You have a small target with a greasy strip to cover, and charges sit right at its edges. The target is the molybdopterin synthase sulfur carrier subunit from Rhodococcus (the chain shown may be one domain of it), a small protein that carries sulfur for molybdenum cofactor synthesis.

Target sequence: MVEVRYFAGAKDASGCASETFELPEGSDLTALRAAVLDRHGTALEDVLRVSAFLVGDALTRDLSTTVGDRVDVLPPFAGG

The binder is a nanobody, and this is where it starts: EVQLVESGGGLVQAGGSLRLSCVASGIDISYYWMAWYRQPPGNERDWVATILDEDELYADSVKGRFTVSRDNAKNTLYLQMNSLEPEDTATYYCWDLDNDIWGQGTLVTVSS

Modelled complex:
């Protein structure tokens, strides 16, 4: 189980502050992004494309990063 | 030109407190995820905290002891460090996620 927390514009686009996904052990952010888009449709596509991710204690944009128990989605601030 | 300048580091005994500052120029930090990282001697840089607007995120190892904040009028990012432990010894850097800009770092040494 992977807890995904949404911040800033990602919270608005997803309609929730957090949710969980069931992913195979050893999955990366590419797999997580696909699962998020499968559940929410294209509403999050643009947000996820420009977001950084906090995977445990690693802040990254590298989608090959293996996910752990928690991922935070950090889009840039769009509203000025 | 975007520049970030850290200050406030020093020698402190375990259990003590320090406040670090990061003064920015060339950007308005209120619009970006700003972060603190630290690099312990002989190790890689580790994420410490990040802030945008009212959202503050902390590494588990510092949660409850460190507070990130900012003063938009001074364009300055802060890290308040309390209950310091020897494991907190590191060079602390501020980082602008969007521009991939780092400061020069400020050294914090926590003695037992």
């Amino acid at each position: 189980m992977v807890e995904v927390r949404y911040f800033a514009g990602a919270k608005d686009a997803s309609g929730c502050a957090s949710e969980t996904f069931e992913l195979p052990e050893g999955s990366d952010l590419t797999a997580l992004r696909a699962a998020v888009l499968d559940r929410h449709g294209t509403a999050l596509e643009d947000v996820l494309r420009v977001s950084a991710f906090l995977v445990g204690d690693a802040l990254t944009r590298d989608l090959s990063t293996t996910v752990g128990d928690r991922v935070d989605v950090l889009p840039p601030f769009a509203g000025g | 030109e975007v520049q970030l300048v850290e200050s406030g580091g020093g020698l402190v005994q375990a259990g003590g407190s320090l406040r670090l500052s990061c003064v920015a120029s060339g950007i308005d930090i209120s619009y970006y995820w700003m972060a603190w990282y630290r690099q312990p001697p002989g190790n890689e840089r580790d994420w410490v905290a990040t802030i945008l607007d009212e959202d503050e995120l902390y590494a588990d190892s510092v949660k409850g002891r460190f507070t990130v904040s900012r003063d938009n009028a001074k364009n300055t990012l802060y890290l308040q460090m309390n209950s310091l432990e020897p494991e907190d010894t590191a060079t602390y850097y501020c980082w602008d996620l969007d521009n991939d800009i780092w400061g020069q770092g400020t050294l914090v040494t926590v003695s037992s």

Numbering is simply sequential along each chain, so don't read the nanobody positions as Kabat or IMGT. No lab measurements are involved: the structures and the binding effects are all computed predictions.

On the target, Phe7, Leu54, Leu59 and Leu74 form a nonpolar surface, and the loop Pro75-Pro76-Phe77-Ala78-Gly79 runs beside it. Arg61 and Asp57 add opposite charges nearby. A binder has to bury the greasy part without stranding its own polar groups there. In the starting model, binder Trp33 and Leu57 cover Phe7 and Leu74, Tyr31 and Leu52 pack against Phe77, and Asp98 pairs with Arg61. Each mutant below is built on the incumbent, meaning the best design so far, so try calling each one before you read on.

The first mutant combines Y31D, D55K and D98M. Should the binder carry all three, its affinity for the target is predicted to fall. In the incumbent, Tyr31 packs on target Phe77, Asp55 on target Phe7, and Asp98 makes a salt bridge with target Arg61. The mutant gives no bound pose worth trusting, so its new contacts can't be read. One plausible reason is that it swaps an aromatic ring for a charge beside Phe77 while also giving up the charge that pairs with Arg61. The three mutations can't be separated, and the incumbent stays.

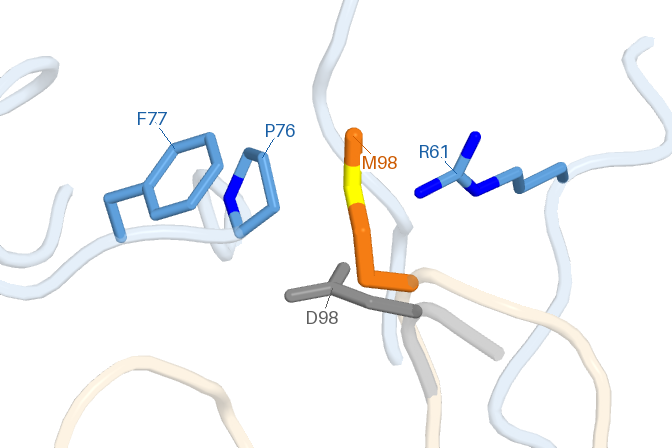
Close-up of D98M, with the old side chain in gray, the new one in orange and target residues Arg61, Pro76 and Phe77 in blue. Dashes in these pictures mark polar contacts in a single prediction; the description keeps to bonds found in a majority of the models.

Next comes Y31R with L52P and A59S. In this model, the trio appears to leave the binder worse at binding the target. Tyr31 and Leu52 both pack on target Phe77 beforehand, while Ala59 only grazes target Asp57. Again the model settles on no reliable pose. Losing two nonpolar contacts with the same Phe may be the trouble, but no single mutation can be blamed. The incumbent is unchanged.

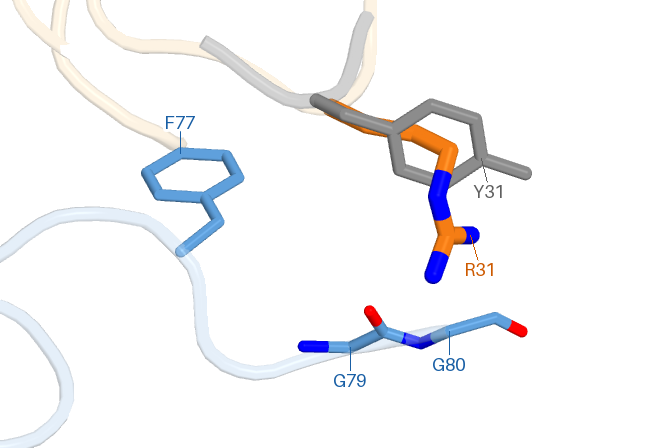
Close-up of Y31R, with target residues Phe77, Gly79 and Gly80.

Now a single mutation in CDR2, D53G. Binding outlook: likely neutral, by prediction. Asp53 has no steady contact with the target, and neither does the Gly that replaces it, so there is probably little here to gain or lose. The incumbent keeps Asp53.

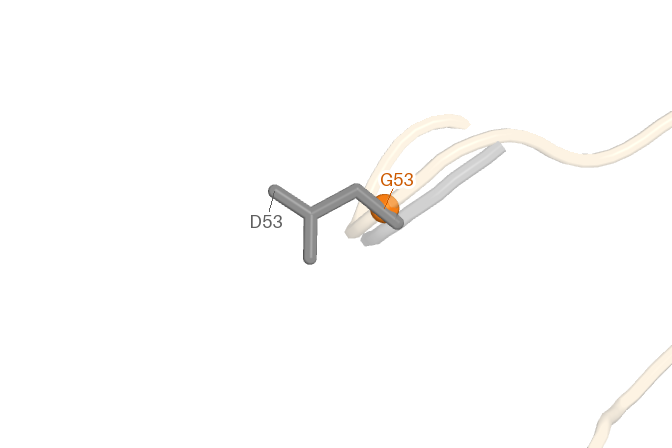
Close-up of D53G, where no target residue is close enough to be drawn.

Another triple follows: Y31K, L52F and D55L. Should the binder carry these, its affinity is predicted to fall. The old contacts are the familiar ones, Tyr31 and Leu52 on target Phe77 and Asp55 on target Phe7, and the mutant has no dependable pose to replace them. Lysine puts a positive charge where an aromatic ring met a Phe, which may hurt, but the other two mutations could matter just as much. The incumbent holds.

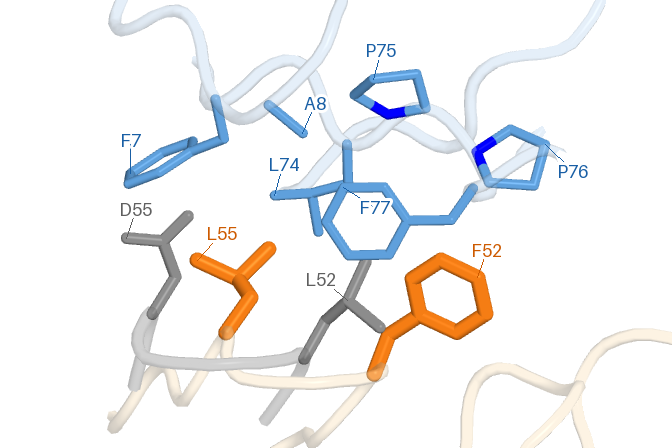
Close-up of L52F and D55L, with target residues Phe7, Ala8, Leu74, Pro75, Pro76 and Phe77.

D55N tests position 55 by itself. In this model, it appears to leave the binder no better or worse at binding the target. Asp55 packs on target Phe7, and so does Asn55. The two side chains are nearly the same size, and a negative charge facing a Phe probably earns little. Asp55 stays in the incumbent.

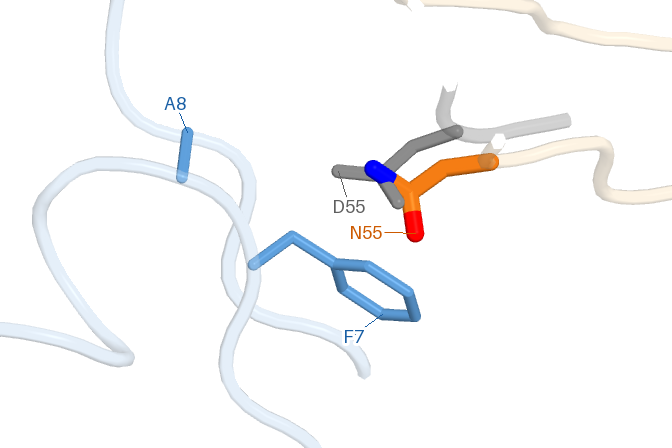
Close-up of D55N, with target residues Phe7 and Ala8.

W95S takes a large aromatic out of CDR3. Binding outlook: likely neutral, as computed. Trp95 packs on target Leu59, and Ser95 has no steady contact at all. You'd expect losing that much nonpolar surface to cost something, so the contacts don't explain this result; perhaps the Trp contributes little in this pose. The incumbent keeps its Trp.

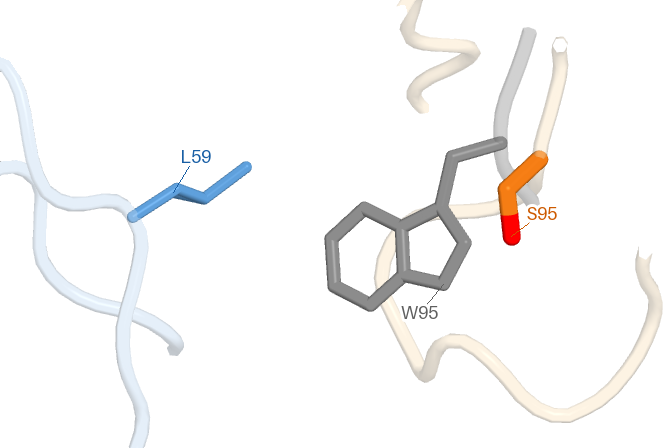
Close-up of W95S, with target residue Leu59.

The next mutant joins S30A, W33L and L57F. Should the binder carry all three, its affinity for the target is predicted to rise, and by a large margin. Ala30 now grazes target Ala78, where Ser30 had nothing steady. Trp33 packed on target Phe7 and Leu74, with a side-chain hydrogen bond to the backbone of Pro75; Leu33 packs on Leu74 and Pro76 and pairs backbone to backbone with Pro76. Phe57 touches the same target residues as Leu57 did: Phe7, Leu54 and Leu74. Elsewhere, Tyr31 trades its packing on Phe77 for a backbone-backbone hydrogen bond with Ala78, Tyr37 gains a side-chain hydrogen bond to the backbone of Leu59, and Leu52 reaches Ala8. A smaller residue at 33 may let the binder settle closer to the loop, but the mutant doesn't divide the credit. It becomes the new incumbent, with all three mutations on board.

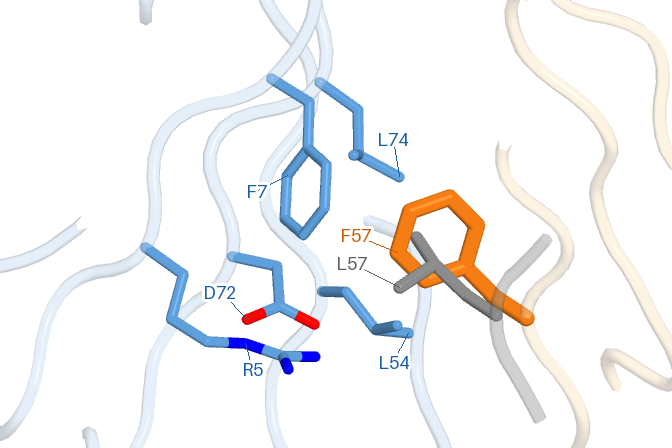
Close-up of L57F, with target residues Arg5, Phe7, Leu54, Asp72 and Leu74.

L52Y goes onto that new incumbent. In this model, it appears to leave the binder far worse at binding the target. Leu52 packs on target Ala8, Leu74 and Ala78. Tyr52 actually touches more, namely Phe7, Ala8, Leu74 and Pro75, and its side chain hydrogen-bonds to the backbone of Pro75. Meanwhile the backbone hydrogen bonds from Tyr31 to Ala78 and from Leu33 to Pro76 disappear, as does the packing of Tyr32 on Phe77. My inference is that the bigger side chain fits only by disturbing its neighbors. Leu52 remains.

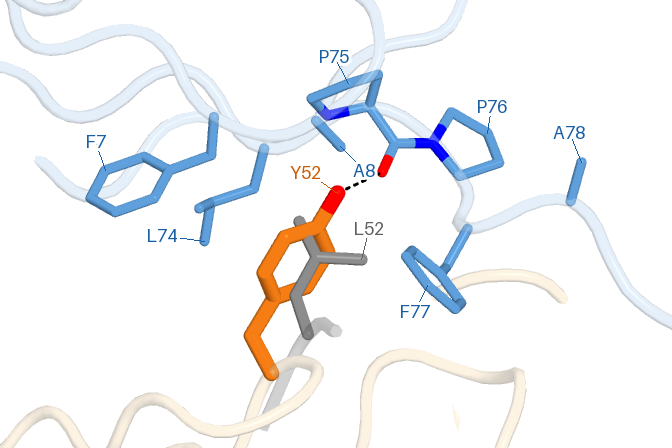
Close-up of L52Y, with target residues Phe7, Ala8, Leu74, Pro75, Pro76, Phe77 and Ala78.

Y31F removes just a hydroxyl. Binding outlook: likely neutral, on the model's reckoning. Residue 31 keeps its backbone-backbone hydrogen bond with target Ala78 either way, and the side chain's hydroxyl has no listed role. The incumbent keeps Tyr31.

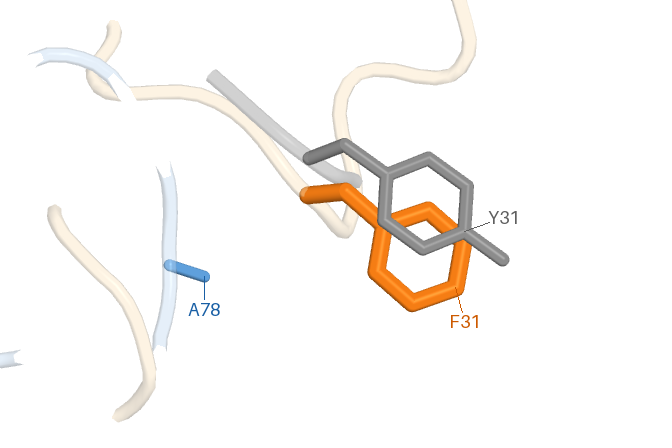
Close-up of Y31F, with target residue Ala78.

D98E lengthens an acid in CDR3 without changing its charge. Should the binder carry it, its affinity is predicted to rise plainly. In this incumbent Asp98 packs on target Pro76, whereas Glu98 only skims it. A lighter contact doesn't explain a gain, so I'd leave the cause open. D98E is carried forward into a new incumbent.

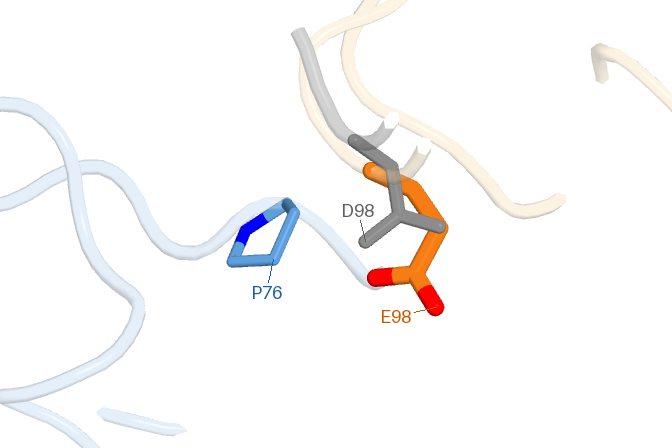
Close-up of D98E, with target residue Pro76.

Y31F comes up again, now with Glu98 in place. In this model, it appears once more to leave the binder no better or worse at binding the target. The backbone pairing with target Ala78 survives as before, which fits the idea that the hydroxyl is dispensable. Tyr31 stays.

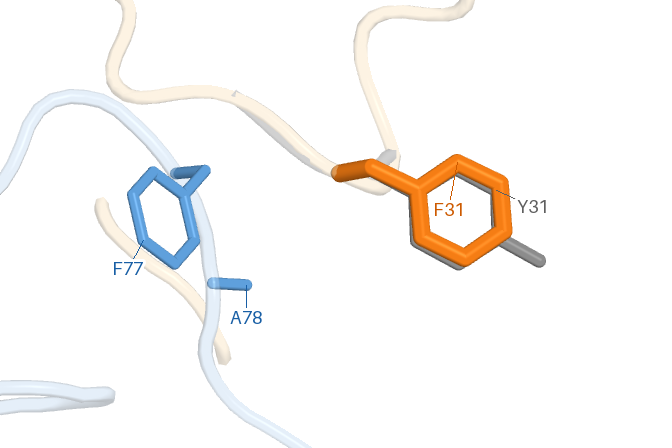
Close-up of Y31F on the Glu98 background, with target residues Phe77 and Ala78.

D55Y puts an aromatic ring at a position that has already accepted Asn. Binding outlook: likely neutral, again a prediction. Asp55 and Tyr55 both pack on target Phe7, while Leu52 loses its contact with target Ala8. Any benefit from the added ring may be offset by that loss. The incumbent keeps Asp55.

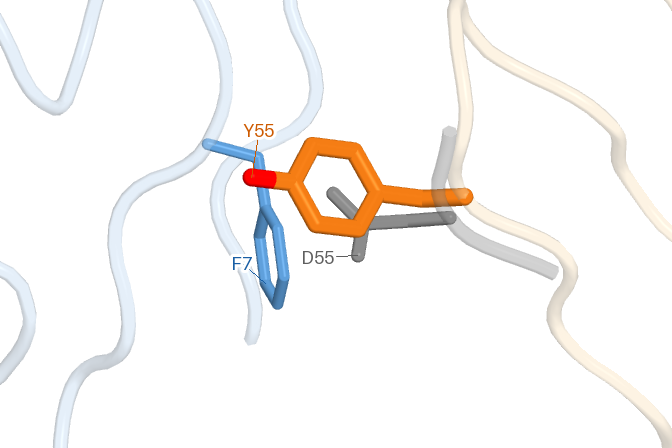
Close-up of D55Y, with target residue Phe7.

L52E returns to position 52 with a charge. Should the binder carry it, its affinity is predicted to fall a long way. Leu52 packs on target Ala8, Leu74 and Ala78, and the Glu mutant yields no pose to rely on. Burying a negative charge among nonpolar side chains is costly, which is probably the reason. Leu52 remains.

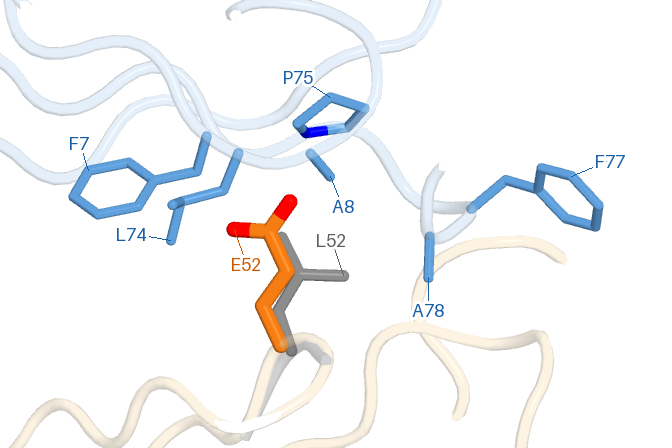
Close-up of L52E, laid onto the earlier design's pose, with target residues Phe7, Ala8, Leu74, Pro75, Phe77 and Ala78.

Y32F is another hydroxyl removal, one residue along from Tyr31. In this model, it appears to leave the binder no better or worse at binding the target. Tyr32 and Phe32 both pack on target Phe77, so the ring seems to be the part in use. The incumbent keeps Tyr32.

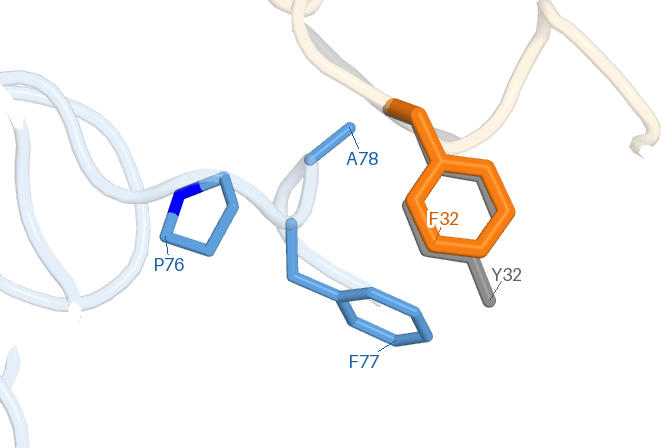
Close-up of Y32F, with target residues Pro76, Phe77 and Ala78.

F57L reverses one piece of the earlier triple. Binding outlook: likely negative, by prediction. Leu57 still packs on target Phe7, Leu54 and Leu74, just as Phe57 does, but binder Asp60 loses its packing on target Asp57. The Phe probably fills this nonpolar patch more fully. This also isolates part of the earlier story: Phe beats Leu here, at least alongside Leu33 and Ala30. Phe57 stays.

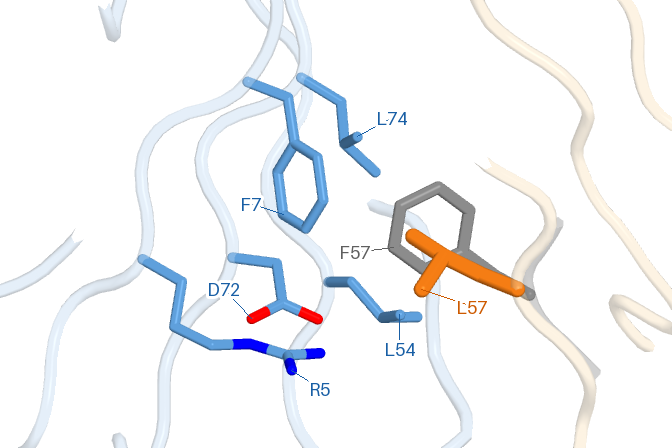
Close-up of F57L, with target residues Arg5, Phe7, Leu54, Asp72 and Leu74.

D53G also returns, on a changed background. Should the binder carry it now, its affinity is predicted to rise plainly. Asp53 had no steady contact in the starting design, but in this incumbent it packs on target Ala78, and Gly53 barely meets it. Perhaps removing a charged side chain from beside a nonpolar Ala helps only once the two are close. D53G is carried forward.

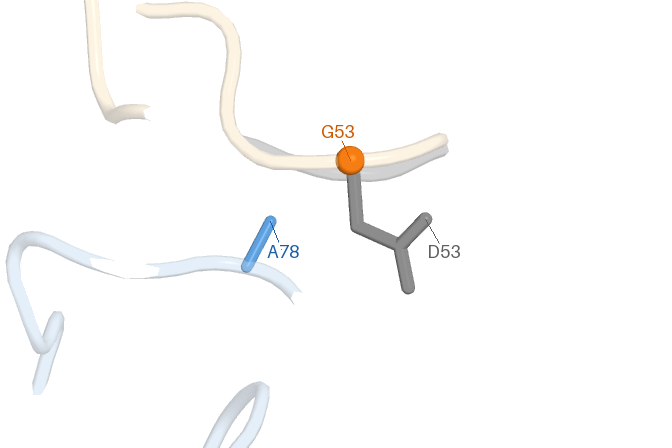
Close-up of D53G on the later background, with target residue Ala78.

That mutant is the overall best, predicted to bind far better than the start. It carries S30A, W33L, D53G, L57F and D98E: EVQLVESGGGLVQAGGSLRLSCVASGIDIAYYLMAWYRQPPGNERDWVATILGEDEFYADSVKGRFTVSRDNAKNTLYLQMNSLEPEDTATYYCWDLENDIWGQGTLVTVSS

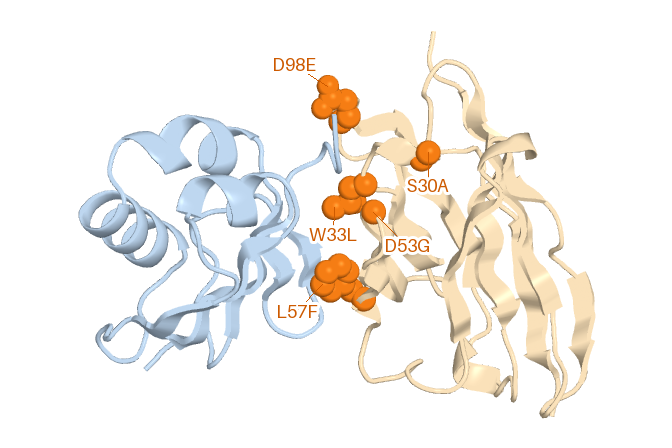
The whole final complex, with the target in pale blue, the binder in pale orange and the side chains that differ from the start as orange spheres.

So what does this target want, as far as the predictions go? Above all, a Leu at binder position 52, against target Ala8, Leu74 and Ala78. Tyr and Glu are each far worse there on their own, while Pro and Phe appear only in losing combinations. At 57 the predictions favor Phe over Leu, facing Phe7, Leu54 and Leu74. Leu33 belongs to the big improvement, but it was never tested alone, and neither was Ala30.

Positions 31 and 32 want an aromatic ring near Phe77, and Phe does as well as Tyr. Asp, Arg and Lys at 31 appear only in losing combinations, so be wary of charge there without calling it proven. Position 55 is forgiving: Asp, Asn and Tyr come out level. Trp95 looked expendable, though only in the starting design. At 98 Glu is favored over Asp for reasons the contacts don't show, and at 53 Gly helps only in the later background.

Trp47 and Leu97 also pack on the target in the final model, but neither was varied, so their importance is a guess from the pose. The main things to avoid are charge or extra bulk at 52, and judging a mutation by its contact count: L52Y gains contacts and is still predicted to bind far worse.